# Nanobody variants against a Chitinophaga START domain protein

A tryptophan on a beta strand is the most distinctive residue of this binding site, which also spans helices and loops and mixes aromatic side chains with acidic ones. The target is a coenzyme Q-binding protein COQ10 START domain-containing protein from Chitinophaga, and the binder is a nanobody. All structures and binding changes here are computed, not measured.

Target sequence: MMKWVLKKSNGTDNPHAVELRMKPEFDPLVTAIYTIDYELFPEFMTVVSQSENWGFSYAYFRFYDCMDLAERDVVERFEGRRMKPAEVFVYQEYVGTVLVGQIHFNQLILEYGHALLLYKSQRDLVSAAWVNEMKKALSILTAHILGPSNGH

Starting nanobody: QVQLVETGGGLVQPGGSLRLSCTASGFSVNAFQMNWVRQAPGKGLEWLSGISPNGGITSYADSVKGRFTISRDNAKNTLYLQMNSLQPDDTAVYFCARALFTRGDFSLDGLAYWGQGTQVTVSS

The two are predicted to dock like this:
Amino acid sequence: MMKWVLKKSNGTDNPHAVELRMKPEFDPLVTAIYTIDYELFPEFMTVVSQSENWGFSYAYFRFYDCMDLAERDVVERFEGRRMKPAEVFVYQEYVGTVLVGQIHFNQLILEYGHALLLYKSQRDLVSAAWVNEMKKALSILTAHILGPSNGH
Amino acid sequence: QVQLVETGGGLVQPGGSLRLSCTASGFSVNAFQMNWVRQAPGKGLEWLSGISPNGGITSYADSVKGRFTISRDNAKNTLYLQMNSLQPDDTAVYFCARALFTRGDFSLDGLAYWGQGTQVTVSS
Repeated sequence: MMKWVLKKSNGTDNPHAVELRMKPEFDPLVTAIYTIDYELFPEFMTVVSQSENWGFSYAYFRFYDCMDLAERDVVERFEGRRMKPAEVFVYQEYVGTVLVGQIHFNQLILEYGHALLLYKSQRDLVSAAWVNEMKKALSILTAHILGPSNGH
Repeated sequence: QVQLVETGGGLVQPGGSLRLSCTASGFSVNAFQMNWVRQAPGKGLEWLSGISPNGGITSYADSVKGRFTISRDNAKNTLYLQMNSLQPDDTAVYFCARALFTRGDFSLDGLAYWGQGTQVTVSS
């Protein structure tokens, strides 16, 4: 069971102004999220709402349905098991890989996006355009998580 | 339906330049690590260069560093390799390849998708 806590980070070396602590620690997932340029986070969340593959620099997020058989075979070699439907494969070049359930992943990204919008805006100067795009992406991701097929 | 098509190879004199293109269909080149790989006559595959999704982090093998430049045009869904200061040892078939990960942390022995290649011949 994935559990997490989000806190404001006041460190100048954390461009998101968000500290994420997880149990299990899932260092590849935490580091991959931190790797994303905050200005692209609205795009990232929109892509997550579509369950589509996305990446930024050294961080990659791969949804089961967007991977072919050869790519799933590569994941199996590294994880020591087959990737299951409704899983997300997360890769961070310097830290490693992890498989996480898509439901928990989507909820984490939604909560992280809310924290990012709030804490980044409190600590740093951000554009009105970015704030508007964050709000749109958060709304879309919320609707995706709560969609008609959710829990049915 | 994933397809990669390399073009731009040919015959060039030592010290010359070529630009290779790789046009992708069936996926976005911006969503994956994209790579250039070559195979010289009688040799195995040699990884040359890679470019990451979005942020565009590039990497190069020591053999081509400073001479070759990888780039990507997302609007055209096309990967490029600019090759300068070509030498006879650069003679090979050049492939573009889609990878799930960067080369550094994971094996590329079983590249999932690569094109038919384009021949580059460097001859005096």

Numbering runs sequentially along each chain, not by an antibody scheme. Residues belong to the nanobody unless marked as the target's. Each variant is made from the parent, the best design so far, and compared with it.

## A31D + T102V

Is binding tighter or looser after A31D + T102V? Looser, the model predicts. In the parent, the backbone of A31 in CDR1 hydrogen-bonds to target R62, while T102 in CDR3 rests against target Y91 and E93 and hydrogen-bonds to the latter. The variant cannot be placed reliably. Valine lacks threonine's hydroxyl, which may matter, but neither mutation can be blamed alone.

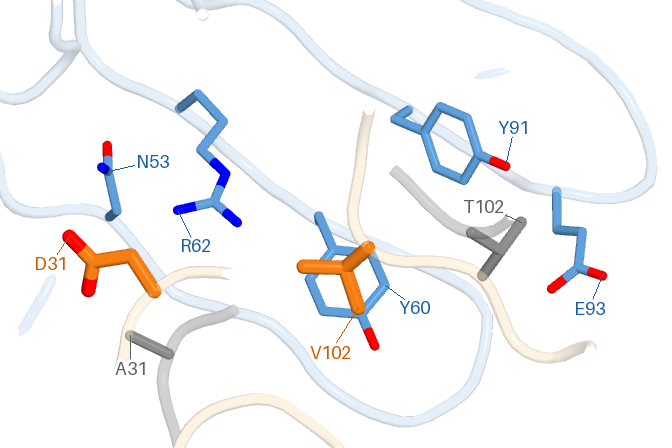
A31D + T102V with target N53, R62, Y91 and E93, showing old side chains in gray, new ones in orange and target residues in blue. Here and below, any dashes link polar atoms that lie close in one sampled model; the text goes by what most predictions agree on, which may be fewer bonds.

## F101G

Is F101G worth synthesizing for tighter binding? No, it is predicted to bind worse. F101 in CDR3 nestles among target V74, F78, F89 and Y91. The variant's binding position is uncertain, but glycine presumably leaves this hydrophobic patch uncovered and makes the loop more flexible.

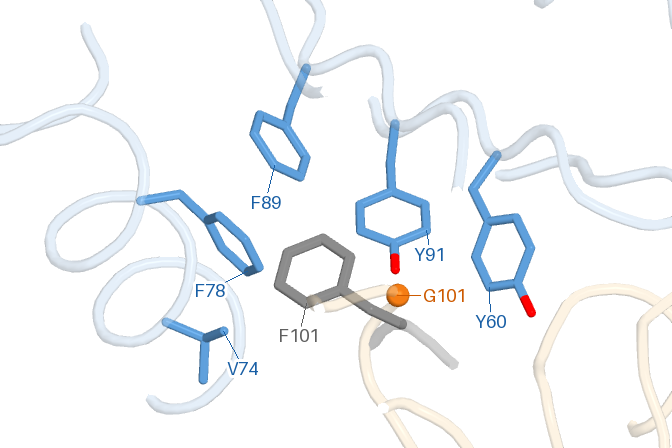
F101G with target V74, F78, F89 and Y91.

## F32Y

Does F32Y favor or disfavor binding? It favors binding in the model. This CDR1 ring still lies against target R62, and tyrosine adds hydrogen bonds to target N53 and E71. Its hydroxyl apparently suits these polar neighbors enough to outweigh a lost hydrogen bond between Q33 and target Y60. F32Y is carried forward.

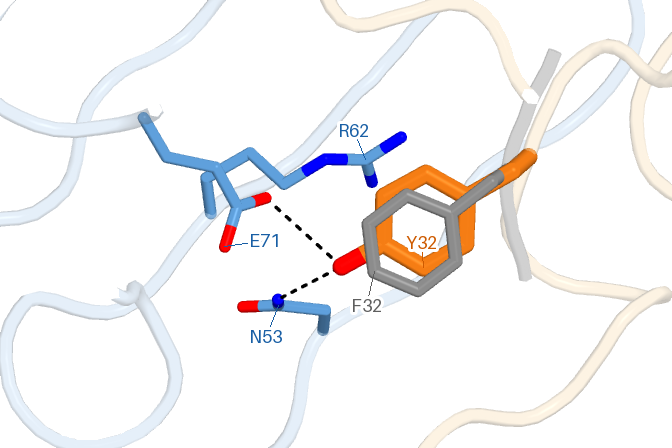
F32Y with target N53, R62 and E71.

## N54R

Would N54R tighten or loosen the grip on the target? It is expected to loosen it greatly. N54 in CDR2 fits against target L40, W54 and F56 and hydrogen-bonds to the backbone of target G55. No dependable complex emerges with arginine, which is probably too long and too charged for this largely nonpolar spot.

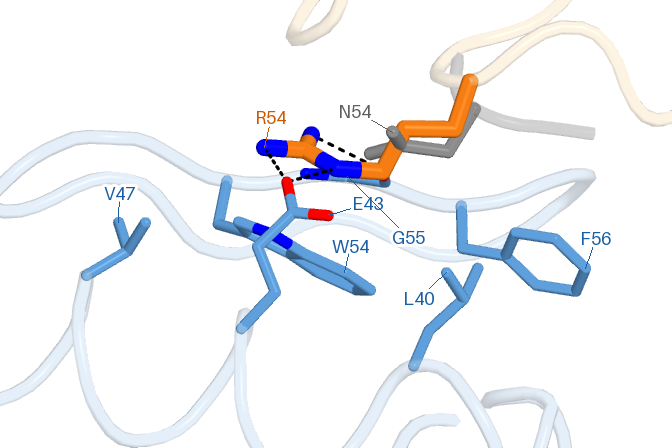
N54R with target L40, W54, G55 and F56.

## G104E

Is G104E a help, a hindrance or neither? A large hindrance to predicted binding. The backbone of G104 in CDR3 hydrogen-bonds to target Y94. The variant's contacts are unresolved, but glutamate may distort the loop or be repelled by nearby target E93.

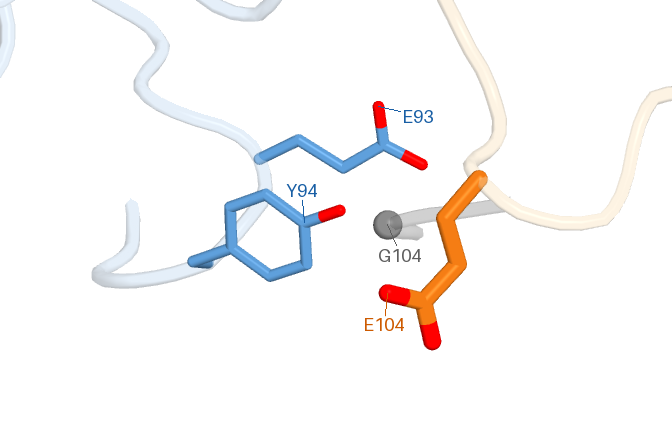
G104E with target E93 and Y94.

## P53T

Does P53T make binding tighter or looser? Far looser, by prediction. P53 in CDR2 touches target G55, S57 and Y60 and shares a backbone-to-backbone hydrogen bond with target S57. Threonine keeps that bond and adds others to the backbone of target F56 and S57.

Elsewhere, I57 loses contact with target S57, while CDR3 gains contacts, including a salt bridge from R98 to target D68 that comes and goes between models. These changes do not explain so large a drop; proline's rigidity may be what matters.

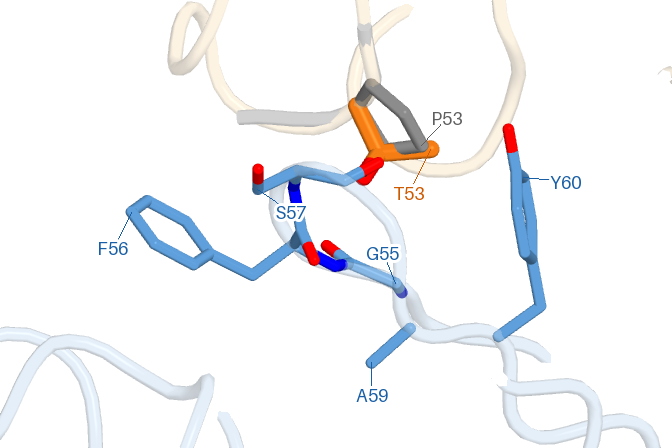
P53T with target G55, F56, S57 and Y60.

## L100D

If tighter binding is the goal, is L100D worth making? Probably not, since predicted binding looks unchanged. L100 in CDR3 leans on target E71 and V74, whereas aspartate puts a negative charge near target E71. Meanwhile Y32 gains packing against target E71, and R98 forms its salt bridge with target D68. These gains may offset the repulsion. The parent keeps leucine.

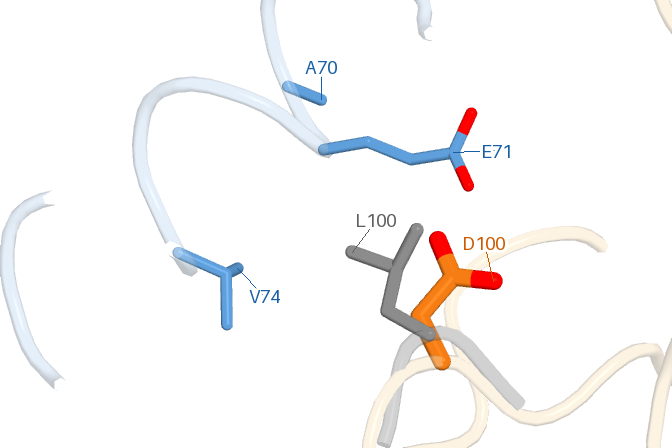
L100D with target A70, E71 and V74.

## P53Q

Is binding favored or disfavored by P53Q? Strongly disfavored, according to the model. Proline sits against target G55, S57 and Y60, but the glutamine variant has no trustworthy placement. As with threonine, losing the ring may let CDR2 relax out of a shape that matches the target's backbone.

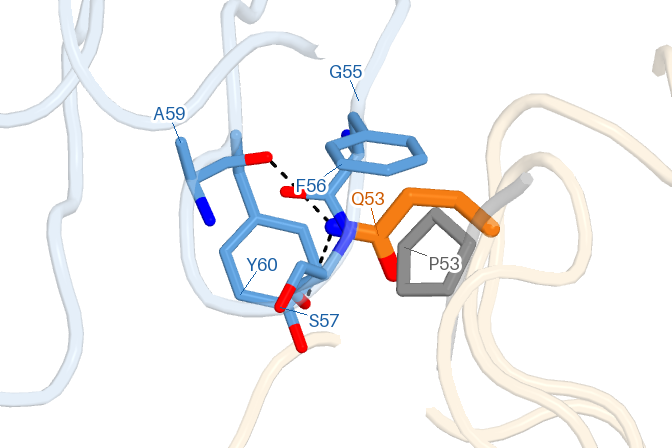
P53Q with target G55, F56, S57 and Y60.

## Y32D + T102M

Would Y32D + T102M tighten or loosen the grip? The modelled grip loosens sharply. Aspartate removes the tyrosine that covers target R62 and hydrogen-bonds to target N53 and E71. Methionine removes the hydroxyl available to target E93. Either loss could hurt, but their effects cannot be separated, and the new contacts are uncertain.

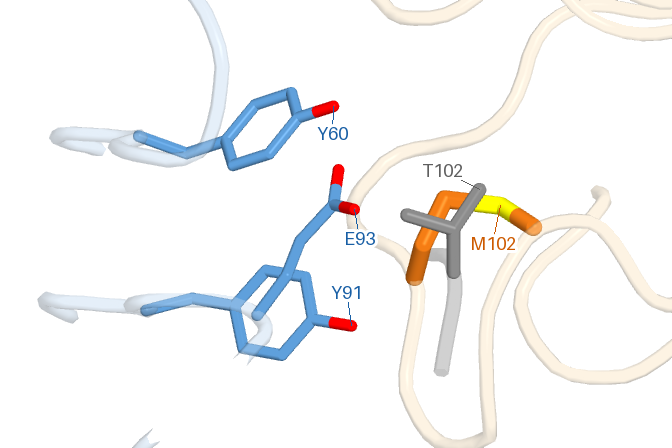
T102M with target Y60, Y91 and E93.

## I57L + D105N

Does I57L + D105N help binding, hinder it or do neither? It is predicted to help. Leucine at 57 in CDR2 meets target S57 and Y58, as isoleucine does, and residue 105 in CDR3 only grazes target E93 before and after. Elsewhere, A31 gains contact with target N53, Y32 packs against target E71, and R98 pairs with target D68.

Removing a negative charge near target E93 may ease repulsion, or leucine may fit better, but neither mutation is tested alone. Both are carried forward.

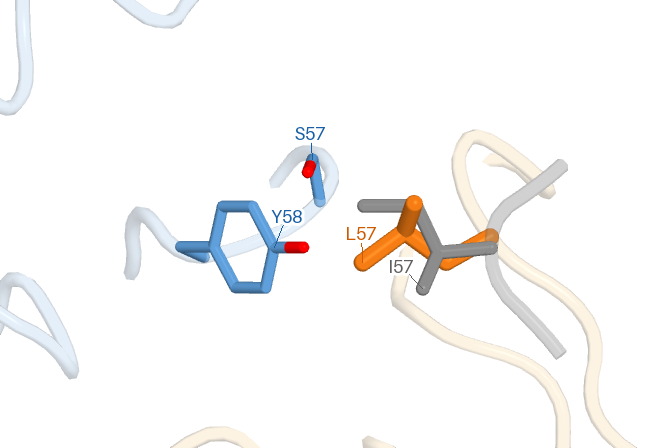
I57L with target S57 and Y58.

## T102I

Does T102I merit synthesis as a route to tighter binding? No, it is expected to bind much worse. Isoleucine keeps the backbone hydrogen bond to target Y91 but loses threonine's bond to target E93. F101 also loses contact with target F78, and both the R98 salt bridge and Y113 packing at target D68 disappear. The hydroxyl likely helps hold CDR3 in place, which fits the variants containing valine and methionine here too.

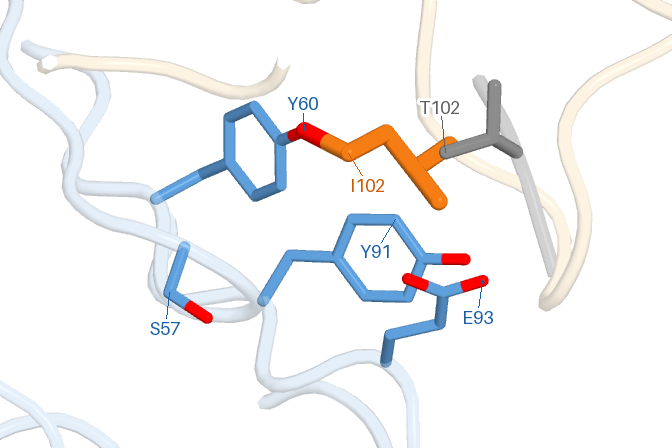
T102I with target Y60, Y91 and E93.

## Y32N

Is binding tighter or looser with Y32N? Much looser in the model. Asparagine hydrogen-bonds to target R62 but gives up tyrosine's packing and its bonds to target N53 and E71. Neighboring A31 also comes away from target N53 and W54. Like aspartate, asparagine seems too short to span this site.

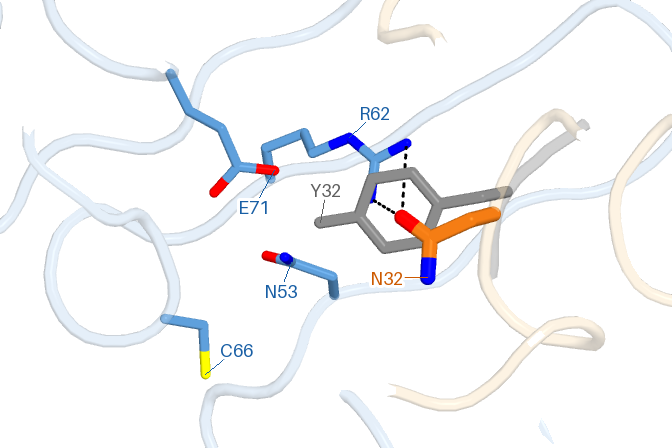
Y32N with target N53, R62 and E71.

## A31I

Does A31I favor binding or work against it? It works heavily against predicted binding. Alanine tucks against target N53 and W54 while its backbone bonds to target R62. The variant cannot be positioned with confidence. A larger side chain may simply not fit, a reading also consistent with the variant containing A31D.

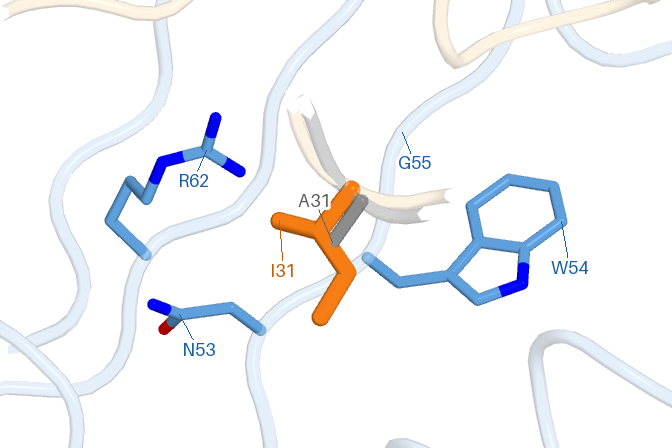
A31I laid onto the parent's pose, with target N53, W54, G55 and R62.

## P53Y + R103F

Would P53Y + R103F strengthen or weaken the hold on the target? It is predicted to weaken it severely. In the parent, P53 contacts target G55 and Y60 and bonds to target S57, while R103 in CDR3 touches target F78. The model finds no convincing arrangement for the variant. The other replacements of P53 make proline's loss a likely cause, though R103F may contribute.

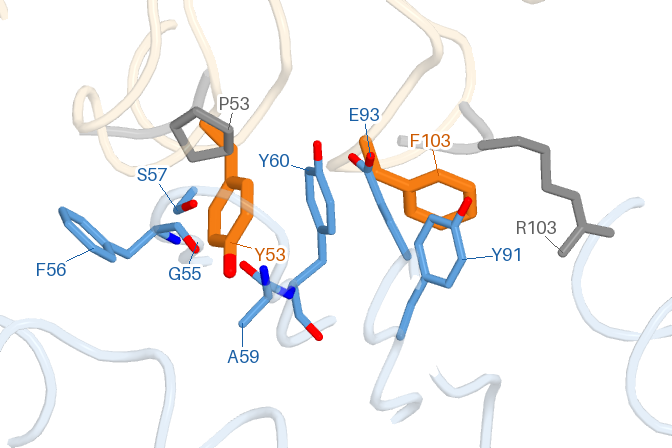
P53Y + R103F laid onto the parent's pose, with target G55, S57, Y60, Y91 and E93.

## G56D

What is the verdict on G56D: help, hindrance or neither? A hindrance, as computed. G56 in CDR2 only brushes target F56, and aspartate makes no lasting contact. The contacts offer little explanation; perhaps the loop needs a backbone shape that glycine adopts more easily.

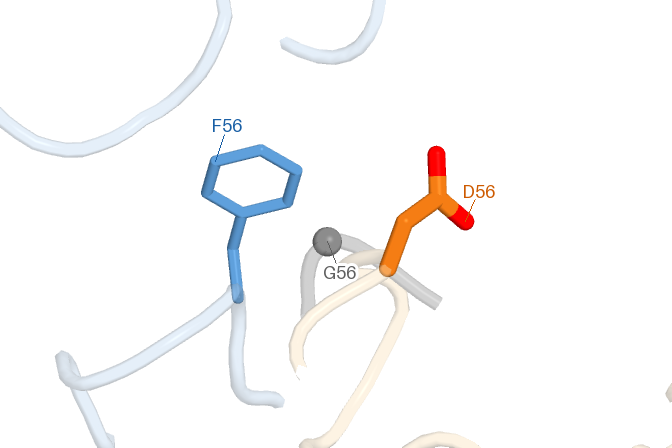
G56D with target F56.

## S52R

Does S52R leave binding tighter or looser? Tighter, the model predicts. Serine in this CDR2 position touches only target S57. Arginine keeps that contact, reaches target Y58 and forms a salt bridge with target E93, so both its length and its charge probably help. Elsewhere, Y113 gains contact with target A70 and A31 loses contact with target N53. S52R is carried forward.

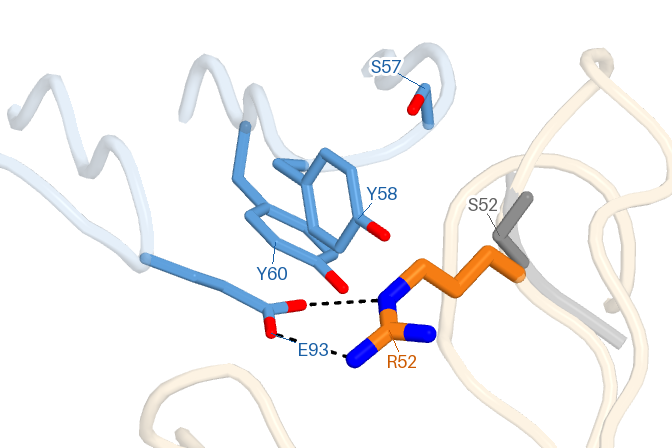
S52R with target S57, Y58 and E93.

## R103P

Is R103P worth making to improve binding? No, its predicted binding is weaker. In this parent, R103 only skims target F78, Y91 and E93. Proline settles against target F78, but the backbone of neighboring G104 loses a hydrogen bond to target E93. Proline's constraint may bend the loop away from that bond.

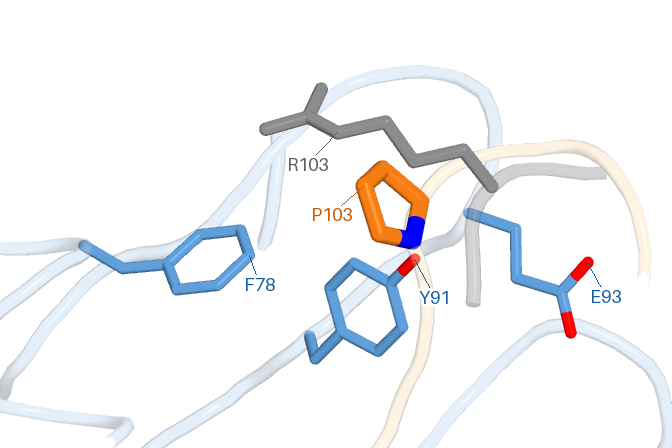
R103P with target F78, Y91 and E93.

## R103K + N105S

Does R103K + N105S favor or disfavor binding? It is predicted to do neither. Lysine keeps the positive charge and, like arginine, lightly touches target Y91 and E93. N105 has no persistent contact, and serine just reaches target E93. These peripheral positions seem to tolerate conservative mutations, and the parent stays as it is.

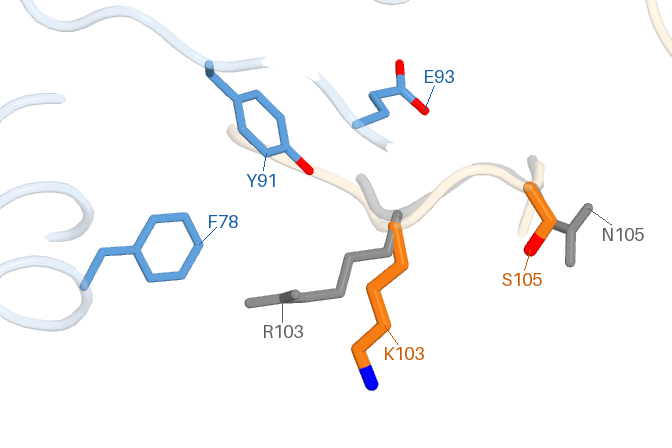
R103K + N105S with target F78, Y91 and E93.

## F32Y + S52R + I57L + D105N

The best design overall combines these four mutations. It is predicted to bind far better than the starting nanobody, with moderate confidence in the modelled interface.

Final nanobody: QVQLVETGGGLVQPGGSLRLSCTASGFSVNAYQMNWVRQAPGKGLEWLSGIRPNGGLTSYADSVKGRFTISRDNAKNTLYLQMNSLQPDDTAVYFCARALFTRGNFSLDGLAYWGQGTQVTVSS

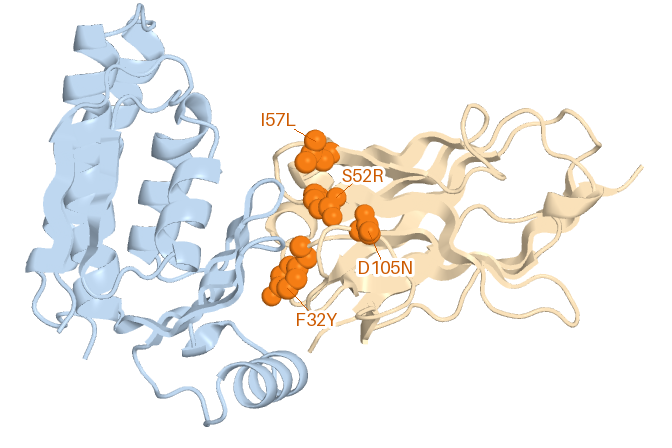
The whole final complex, with the target in pale blue, the nanobody in pale orange and side chains that differ from the start as orange spheres.

## What this target wants from a binder

In CDR1, the predictions favor a small alanine at 31 beside target W54, and tyrosine at 32 to cover target R62 while bonding to target N53 and E71. In CDR2, they favor arginine at 52 to reach target E93, proline at 53, a compact asparagine at 54 and glycine at 56. Leucine at 57 is favored together with a neutral residue at 105.

In CDR3, they favor phenylalanine at 101 for the hydrophobic patch of target V74, F78 and Y91, threonine at 102 for its bond to target E93, and glycine at 104. R98 and Y113 engage the acidic area around target D68, though no variant tests them. Position 100 tolerates aspartate, and 103 and 105 accept conservative changes together.

The predictions argue against adding bulk at 31 or 54, stripping the rings from 32 or 101, replacing P53, making 102 nonpolar, putting proline at 103, and exchanging the glycines at 56 or 104 for acidic residues.